Scientist: The target is the DNA repair protein RadC from Cytophagales.

Target sequence: MELSEIQVKYVPPAKANRTKISCSKDAYQYLHKAWSELIDFQEEFYILILNRANEVLGYRKVGEGGISGVVADSKVIFGIALKCAASSIILAHNHPSGNLLPSEADLRVTKNFINIGKILELPILDHIIISSEGYYSFKDEGKFL

Starting binder: DFDRELKEIERDLQREVKEYRREMARSGGEPTEEIERLLERIERLIERLARLLEENARRAERS

Here is the predicted structure of the unmutated complex.
């Protein structure tokens, strides 16, 4: 029996095609365009990977779950960021209900991601909660640190 | 205790990540066996750190 392993290599978009994130609305617009067709049906967790110029190198869904919540794994998130040579990360998840307020679990998980990011020199710039109609930014609403 | 364990994990993580970034730059972004082993160690340390922070956060909520 021969085992086959899939190898993944990241190739960033050409410089002329990179999206710059200057504010939470920029992040929302990118995420809304990138988000799966299930935005109204299940919770999903995404990351944006940014370079030093705050240009998006890529995005990735890193978790999905039931109606009551989604679990995102720190080693998966930061592992991807390291492989892509990221300088920073934006976290995002959706609420299918359209309620944009963070839960207590969202607050606690975000604080832990921020703390890990500081140690790894991969700062978390924001956490965006998204719906089909709008967004909530932890940074804009003063929930960041 | 929590502070000592945190300092140990932070030191180890910072060392391993610095080595990982150096090796990735030397390889031109191509993964090698050494780079993959470094990443596995880093991921285990991240997992330990996440658990430590979660447990500490629960303790702080009770106070």
């Amino acid at each position: 029996m021969e085992l086959s392993e899939i190898q993944v290599k990241y190739v960033p978009p050409a410089k002329a095609n990179r999206t710059k994130i200057s504010c939470s609305k920029d992040a929302y617009q990118y995420l809304h365009k990138a988000w799966s067709e299930l935005i109204d049906f299940q919770e999903e967790f995404y990351i944006l990977i940014l370079n030093r110029a705050n240009e998006v190198l890529g995005y990735r869904k890193v978790g999905e779950g039931g109606i009551s919540g989604v679990v995102a794994d720190s080693k998966v998130i930061f592992g991807i960021a390291l492989k892509c040579a990221a300088s920073s990360i934006i976290l995002a998840h959706n609420h299918p209900s359209g309620n944009l307020l963070p839960s207590e679990a969202d607050l606690r998980v975000t604080k832990n991601f921020i703390n890990i990011g500081k140690i790894l020199e991969l700062p978390i710039l924001d956490h965006i909660i998204i719906s089909s109609e709008g967004y909530y930014s932890f940074k804009d609403e003063g929930k960041f640190l | 205790d929590f502070d000592r364990e945190l300092k140990e994990i932070e030191r180890d993580l910072q060392r391993e990540v610095k080595e990982y970034r150096r090796e990735m730059a030397r390889s031109g972004g191509e993964p090698t066996e050494e780079i993959e082993r470094l990443l596995e160690r880093i991921e285990r340390l991240i997992e330990r750190l996440a658990r430590l922070l979660e447990e500490n956060a629960r303790r702080a909520e009770r106070s």

Colleague: All structures and binding outcomes here are computer predictions, not measurements.

Scientist: The binder's first-helix M24 grazes target K83, and its second-helix I46 rests against target S74, K75 and L120. Does M24->F + I46->V loosen its hold?

Colleague: No, the predicted hold is about the same, so the baseline stays. F24 meets target A85, and the smaller valine keeps isoleucine's partners.

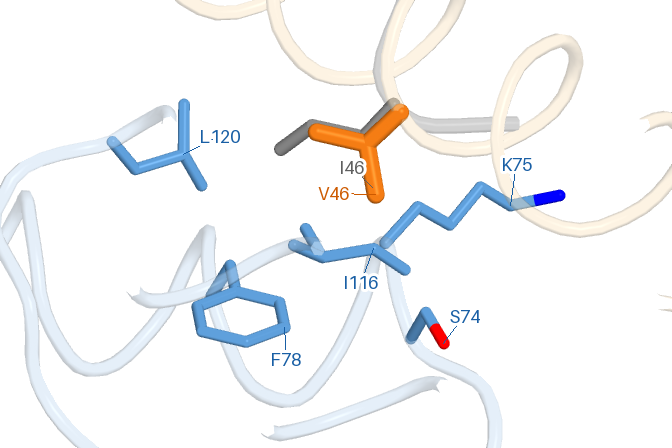
I46->V near target S74, K75, F78, I116 and L120, with the old side chain gray, the new one orange and the target blue. Only one of the repeated predictions is pictured each time, with dashes for its possible hydrogen bonds; the text counts only contacts that most of the models share.

Scientist: In the second helix, L39 touches target L82 and K83, and L49 touches target I116 and I119. Does L39->W + L49->D strengthen or weaken the complex?

Colleague: It is predicted to weaken it greatly. W39 adds target G79, but D49 hardly reaches the isoleucines. A charge beside those greasy side chains is probably costly, though tryptophan's bulk may contribute.

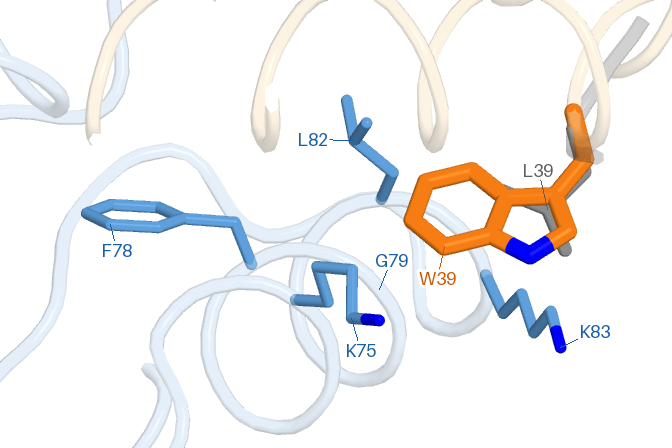
L39->W near target K75, F78, G79, L82 and K83.

Scientist: First-helix E10 lies against target I119, and second-helix E61 brushes target R108. After E10->Y + E61->R, how well does it bind?

Colleague: Far less well, by prediction. Y10 keeps I119, while R61 brings positive charge close to R108, a plausible source of repulsion.

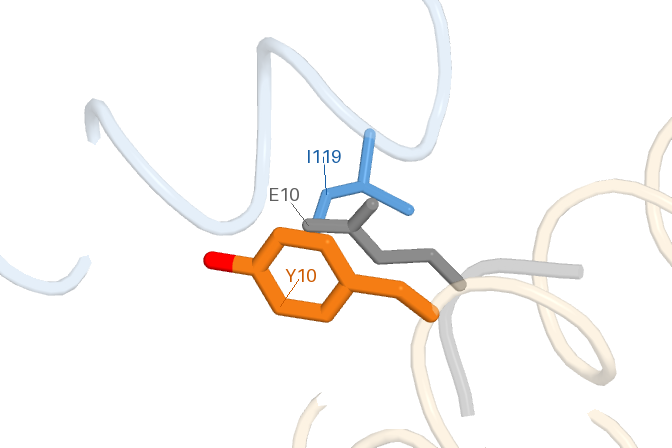
E10->Y beside target I119.

Scientist: Loop residue E30 forms a salt bridge with target K9. Does E10->R + E30->V reduce the hold?

Colleague: No, the modelled hold is much the same, and the baseline stands. R10 still touches target I119. The K9 bridge goes, as does one between binder R21 and target E121, so neither seems essential.

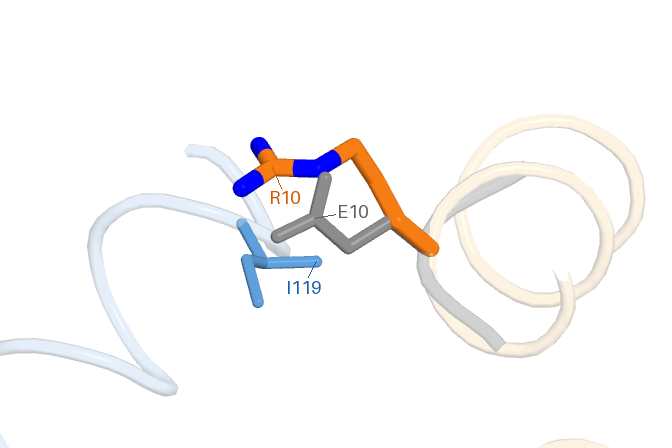
E10->R beside target I119.

Scientist: Second-helix E54 skims target N112. Does L39->A + E54->K, which also changes the leucine on target L82 and K83, strengthen or weaken the complex?

Colleague: It weakens it in the prediction. A39 keeps both partners, K54 has no stable contact, and the binder shifts, losing some packing on target I116, I119 and L120. Alanine may be too small to maintain the original seating.

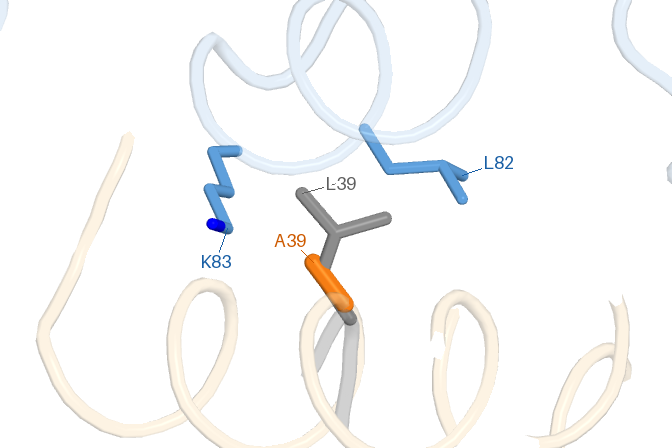
L39->A near target L82 and K83, with the old binder overlaid on the new pose.

Scientist: Besides bridging to target E121, first-helix R21 hydrogen-bonds to target L120's backbone. Second-helix A50 grazes target S74 and I116. How does R21->Q + A50->V bind?

Colleague: The expected binding is far poorer. Q21 loses both interactions, V50 adds little, and binder L53 slips off I116. Glutamine probably lacks arginine's reach to that backbone.

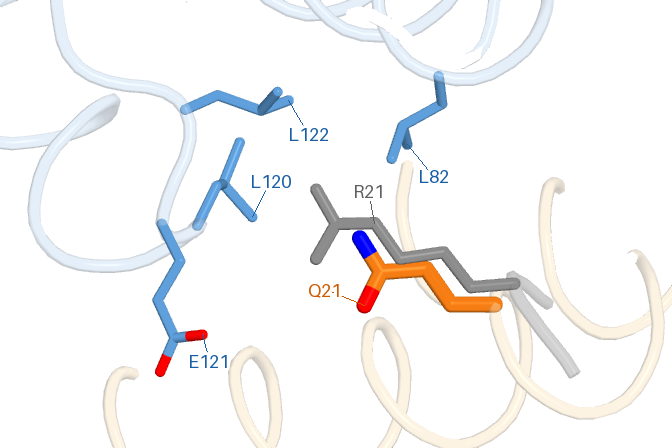
R21->Q near target L82, L120, E121 and L122.

Scientist: Second-helix L53 sits on target I116. Does E30->S + L53->R, which also changes the partner of target K9, reduce the hold?

Colleague: Yes, the predicted hold drops. S30 loses its bridge, and R53 only skims target N112, N115 and I119. Since losing that bridge was tolerated earlier, I suspect the missing leucine packing.

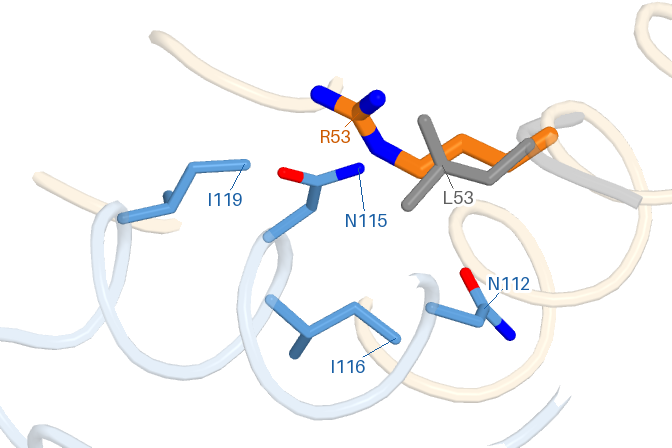
L53->R near target N112, N115, I116 and I119.

Scientist: Does L53->I + E54->D, at the residues facing target I116 and N112, strengthen or weaken the complex?

Colleague: It weakens the modelled complex. I53 only brushes those two, and D54 has no lasting contact. Isoleucine branches nearer the backbone than leucine, so shape may matter alongside hydrophobicity.

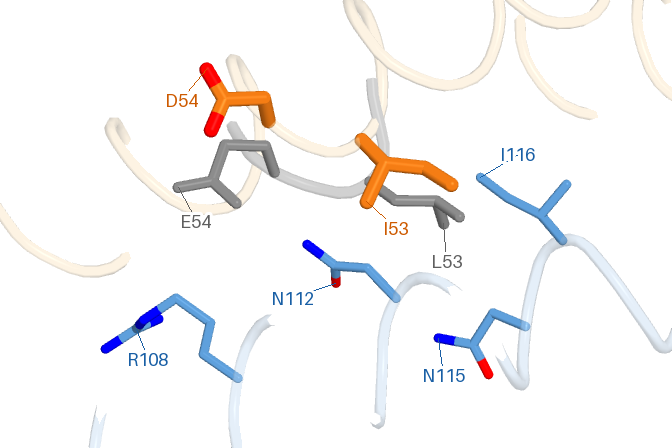
L53->I + E54->D near target R108, N112, N115 and I116.

Scientist: Second-helix E43 leans on target K75, and E61 is near target R108. After E43->D + E61->Q, how well does it bind?

Colleague: Less well, the prediction says. D43 still touches K75, while Q61 drifts from R108. Either the shorter side chain or the lost negative charge could be responsible.

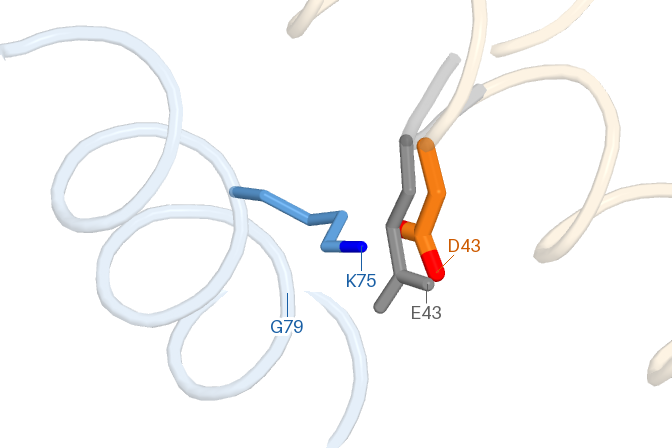
E43->D near target K75 and G79.

Scientist: Back to R21, on target L120 and E121, and E30, on target K9. Does R21->E + E30->Q reduce the hold?

Colleague: Yes, the computed hold falls sharply. Neither new residue keeps a stable contact. Glutamate cannot donate arginine's hydrogen bond and may be repelled by E121.

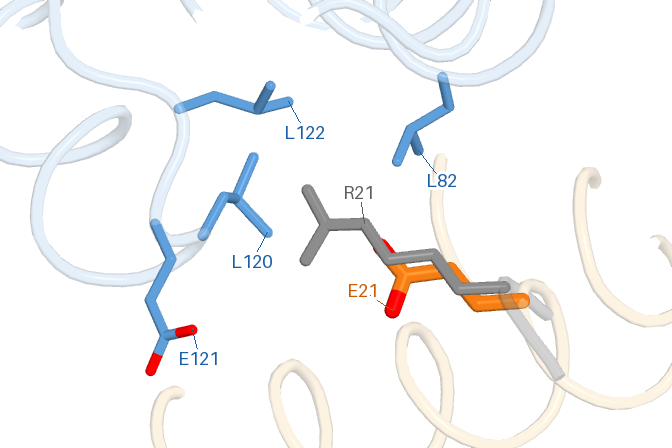
R21->E near target L82, L120, E121 and L122.

Scientist: E43 and I46 both touch target K75, with I46 also on target S74 and L120. Does E43->L + I46->V strengthen or weaken the complex?

Colleague: It is predicted to strengthen it, and this variant becomes the baseline. L43 covers K75 and target G79, V46 keeps S74 and L120, and binder L53 gains target N112. Leucine plausibly suits lysine's hydrocarbon stem and the exposed surface at glycine. I46->V brought no gain alongside M24->F, which hints at L43 without isolating it.

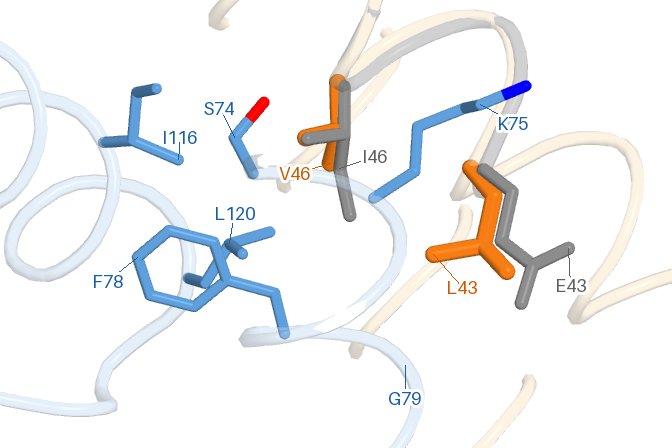
E43->L + I46->V near target S74, K75, F78, G79, I116 and L120.

Scientist: V46 now touches target S74 and L120, and E10 still touches target I119. How does E10->V + V46->F bind?

Colleague: Far less well in the prediction, with no reliable binding arrangement to inspect. Phenylalanine might overcrowd a spot that accepts valine or isoleucine, but that is conjecture.

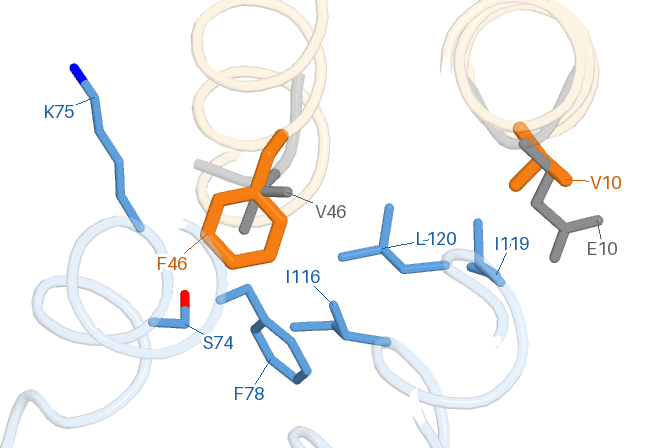
E10->V + V46->F with target S74, K75, F78, I116, I119 and L120.

Scientist: In this baseline, R21 bonds to the backbone of target L120 and E121 and bridges to E121, while E61 bridges to target R108. Does R21->H + E61->R reduce the hold?

Colleague: Yes, it is expected to. H21 merely grazes target L82, and R61 faces a like charge. Both substitutions remove polar pairings, so either could matter.

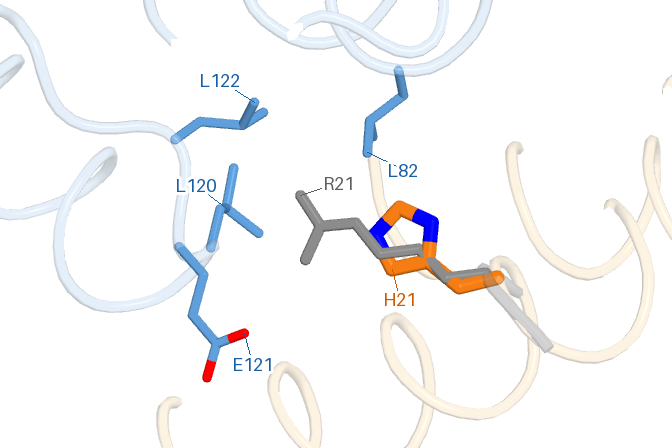
R21->H near target L82, L120, E121 and L122.

Scientist: First-helix Y20 rests on target L82 and hydrogen-bonds to its backbone. Second-helix E47 lies along target K75, forming a salt bridge. Does Y20->I + E47->L strengthen or weaken the complex?

Colleague: It weakens the predicted complex greatly. I20 loses contact, and L47 only brushes target V71. New packing appears elsewhere, but apparently cannot replace those interactions.

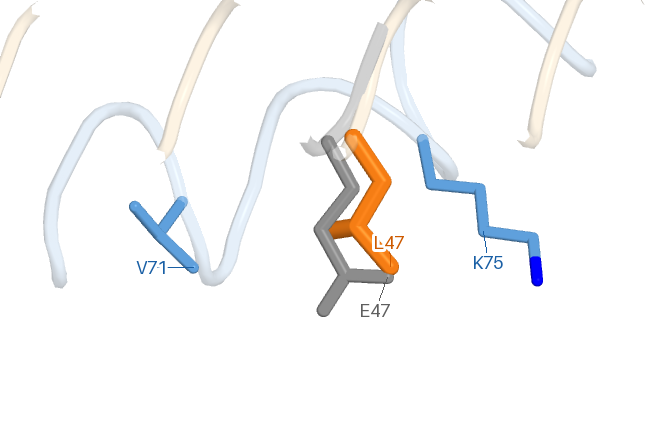
E47->L near target V71 and K75.

Scientist: After E10->D + Y20->N, at the residues on target I119 and L82, how well does it bind?

Colleague: Much less well, by prediction, and its placement is too uncertain to read contacts. Both side chains shorten and are less helix-friendly, which might cost packing and stability.

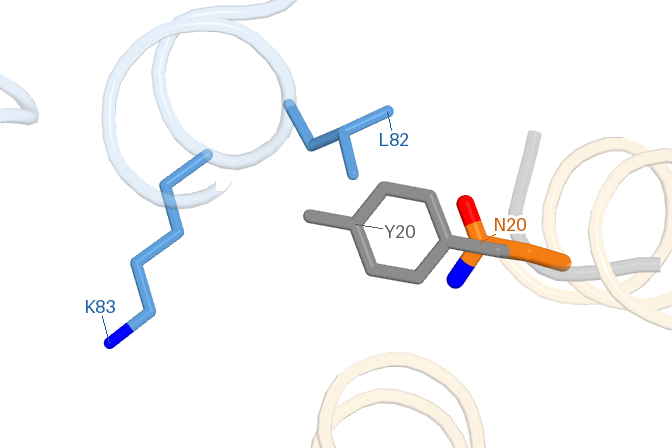
Y20->N with target L82 and K83.

Scientist: First-helix V17 grazes target L120, and L53 touches target N112 and I116. Does V17->L + L53->T reduce the hold?

Colleague: Yes, the modelled hold is far weaker. L17 settles on L120, but binder L13 leaves it and binder R21 loses its bond to target E121's backbone. T53 hydrogen-bonds to N112 but gives up I116, possibly a poor trade.

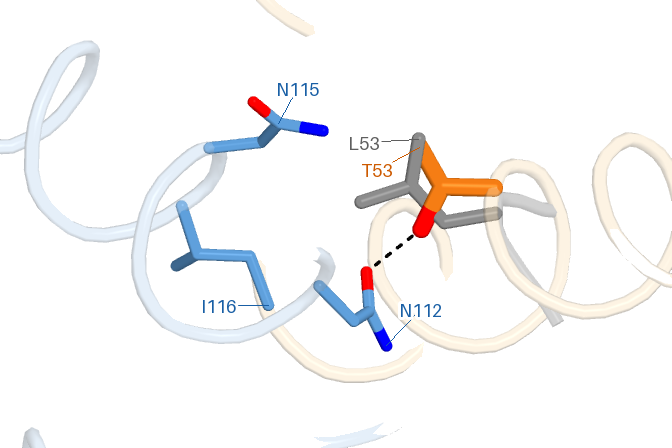
L53->T near target N112, N115 and I116.

Scientist: First-helix L6 has no consistent target contact, and V17 just reaches target L120. Does L6->Y + V17->N strengthen or weaken the complex?

Colleague: It strengthens the predicted complex, giving a new baseline. Y6 brushes target N115 and I119, while N17 lies against L120 and hydrogen-bonds to its backbone. Binder L13 and V46 leave L120, and V46 gains target I116. Asparagine's amide offers a bond that valine cannot, a likely benefit, though tyrosine may share the credit.

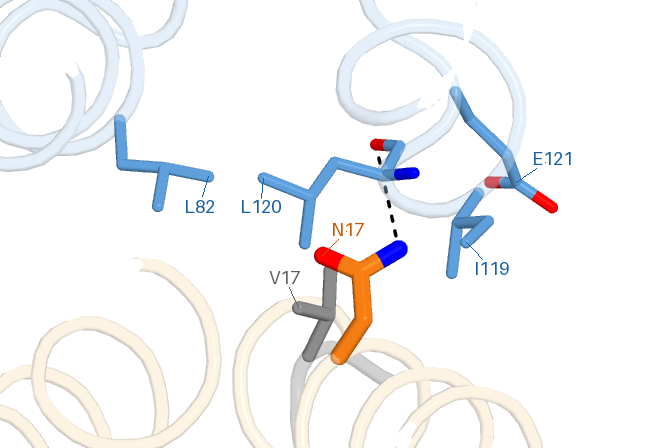
V17->N near target L82, I119, L120 and E121.

Scientist: In the first helix, L13 rests on target I119 and Q14 grazes it. How does L13->E + Q14->D bind?

Colleague: Predicted binding is far poorer, and no dependable arrangement emerges. Adding negative charges beside hydrophobic I119 may be the trouble.

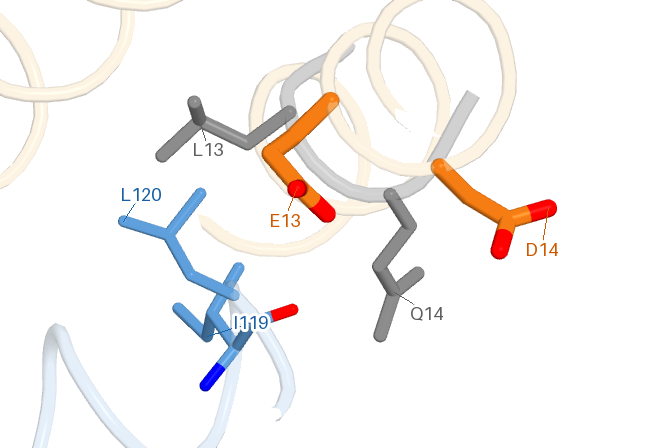
L13->E + Q14->D with target I119 and L120.

Scientist: Which design is best overall?

Colleague: The one carrying L6->Y + V17->N + E43->L + I46->V. It is predicted to bind far better than the start, with a confidently modelled interface.

Final binder: DFDREYKEIERDLQRENKEYRREMARSGGEPTEEIERLLERILRLVERLARLLEENARRAERS

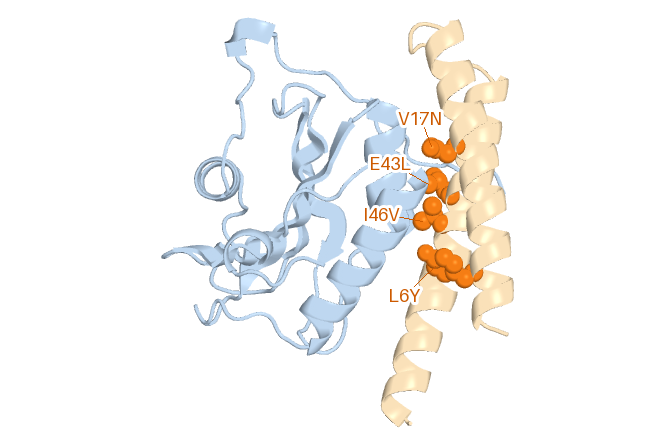
The final complex, with the target pale blue, the binder pale orange and side chains that differ from the start as orange spheres.

Scientist: What does this target want from a binder?

Colleague: The predictions favor well-fitted hydrophobic side chains: binder L13 on target I119, L49 and L53 on target I116, L39 on target L82 and K83, L43 on target K75 and G79, and a modest residue like V46 against target S74.

They also favor side chains that hydrogen-bond to the target's backbone: binder N17 and R21 at the L120 and E121 stretch, and Y20 at L82. Binder glutamates 47 and 61 complement target K75 and R108, while the bridge from binder E30 appears dispensable.

Substitutions came in pairs, so individual roles remain inferences. Still, the predictions argue against charges at binder positions 13, 49 and 53, a large ring at 46, positive charge at 61, and replacing Y20 or R21 with shorter side chains.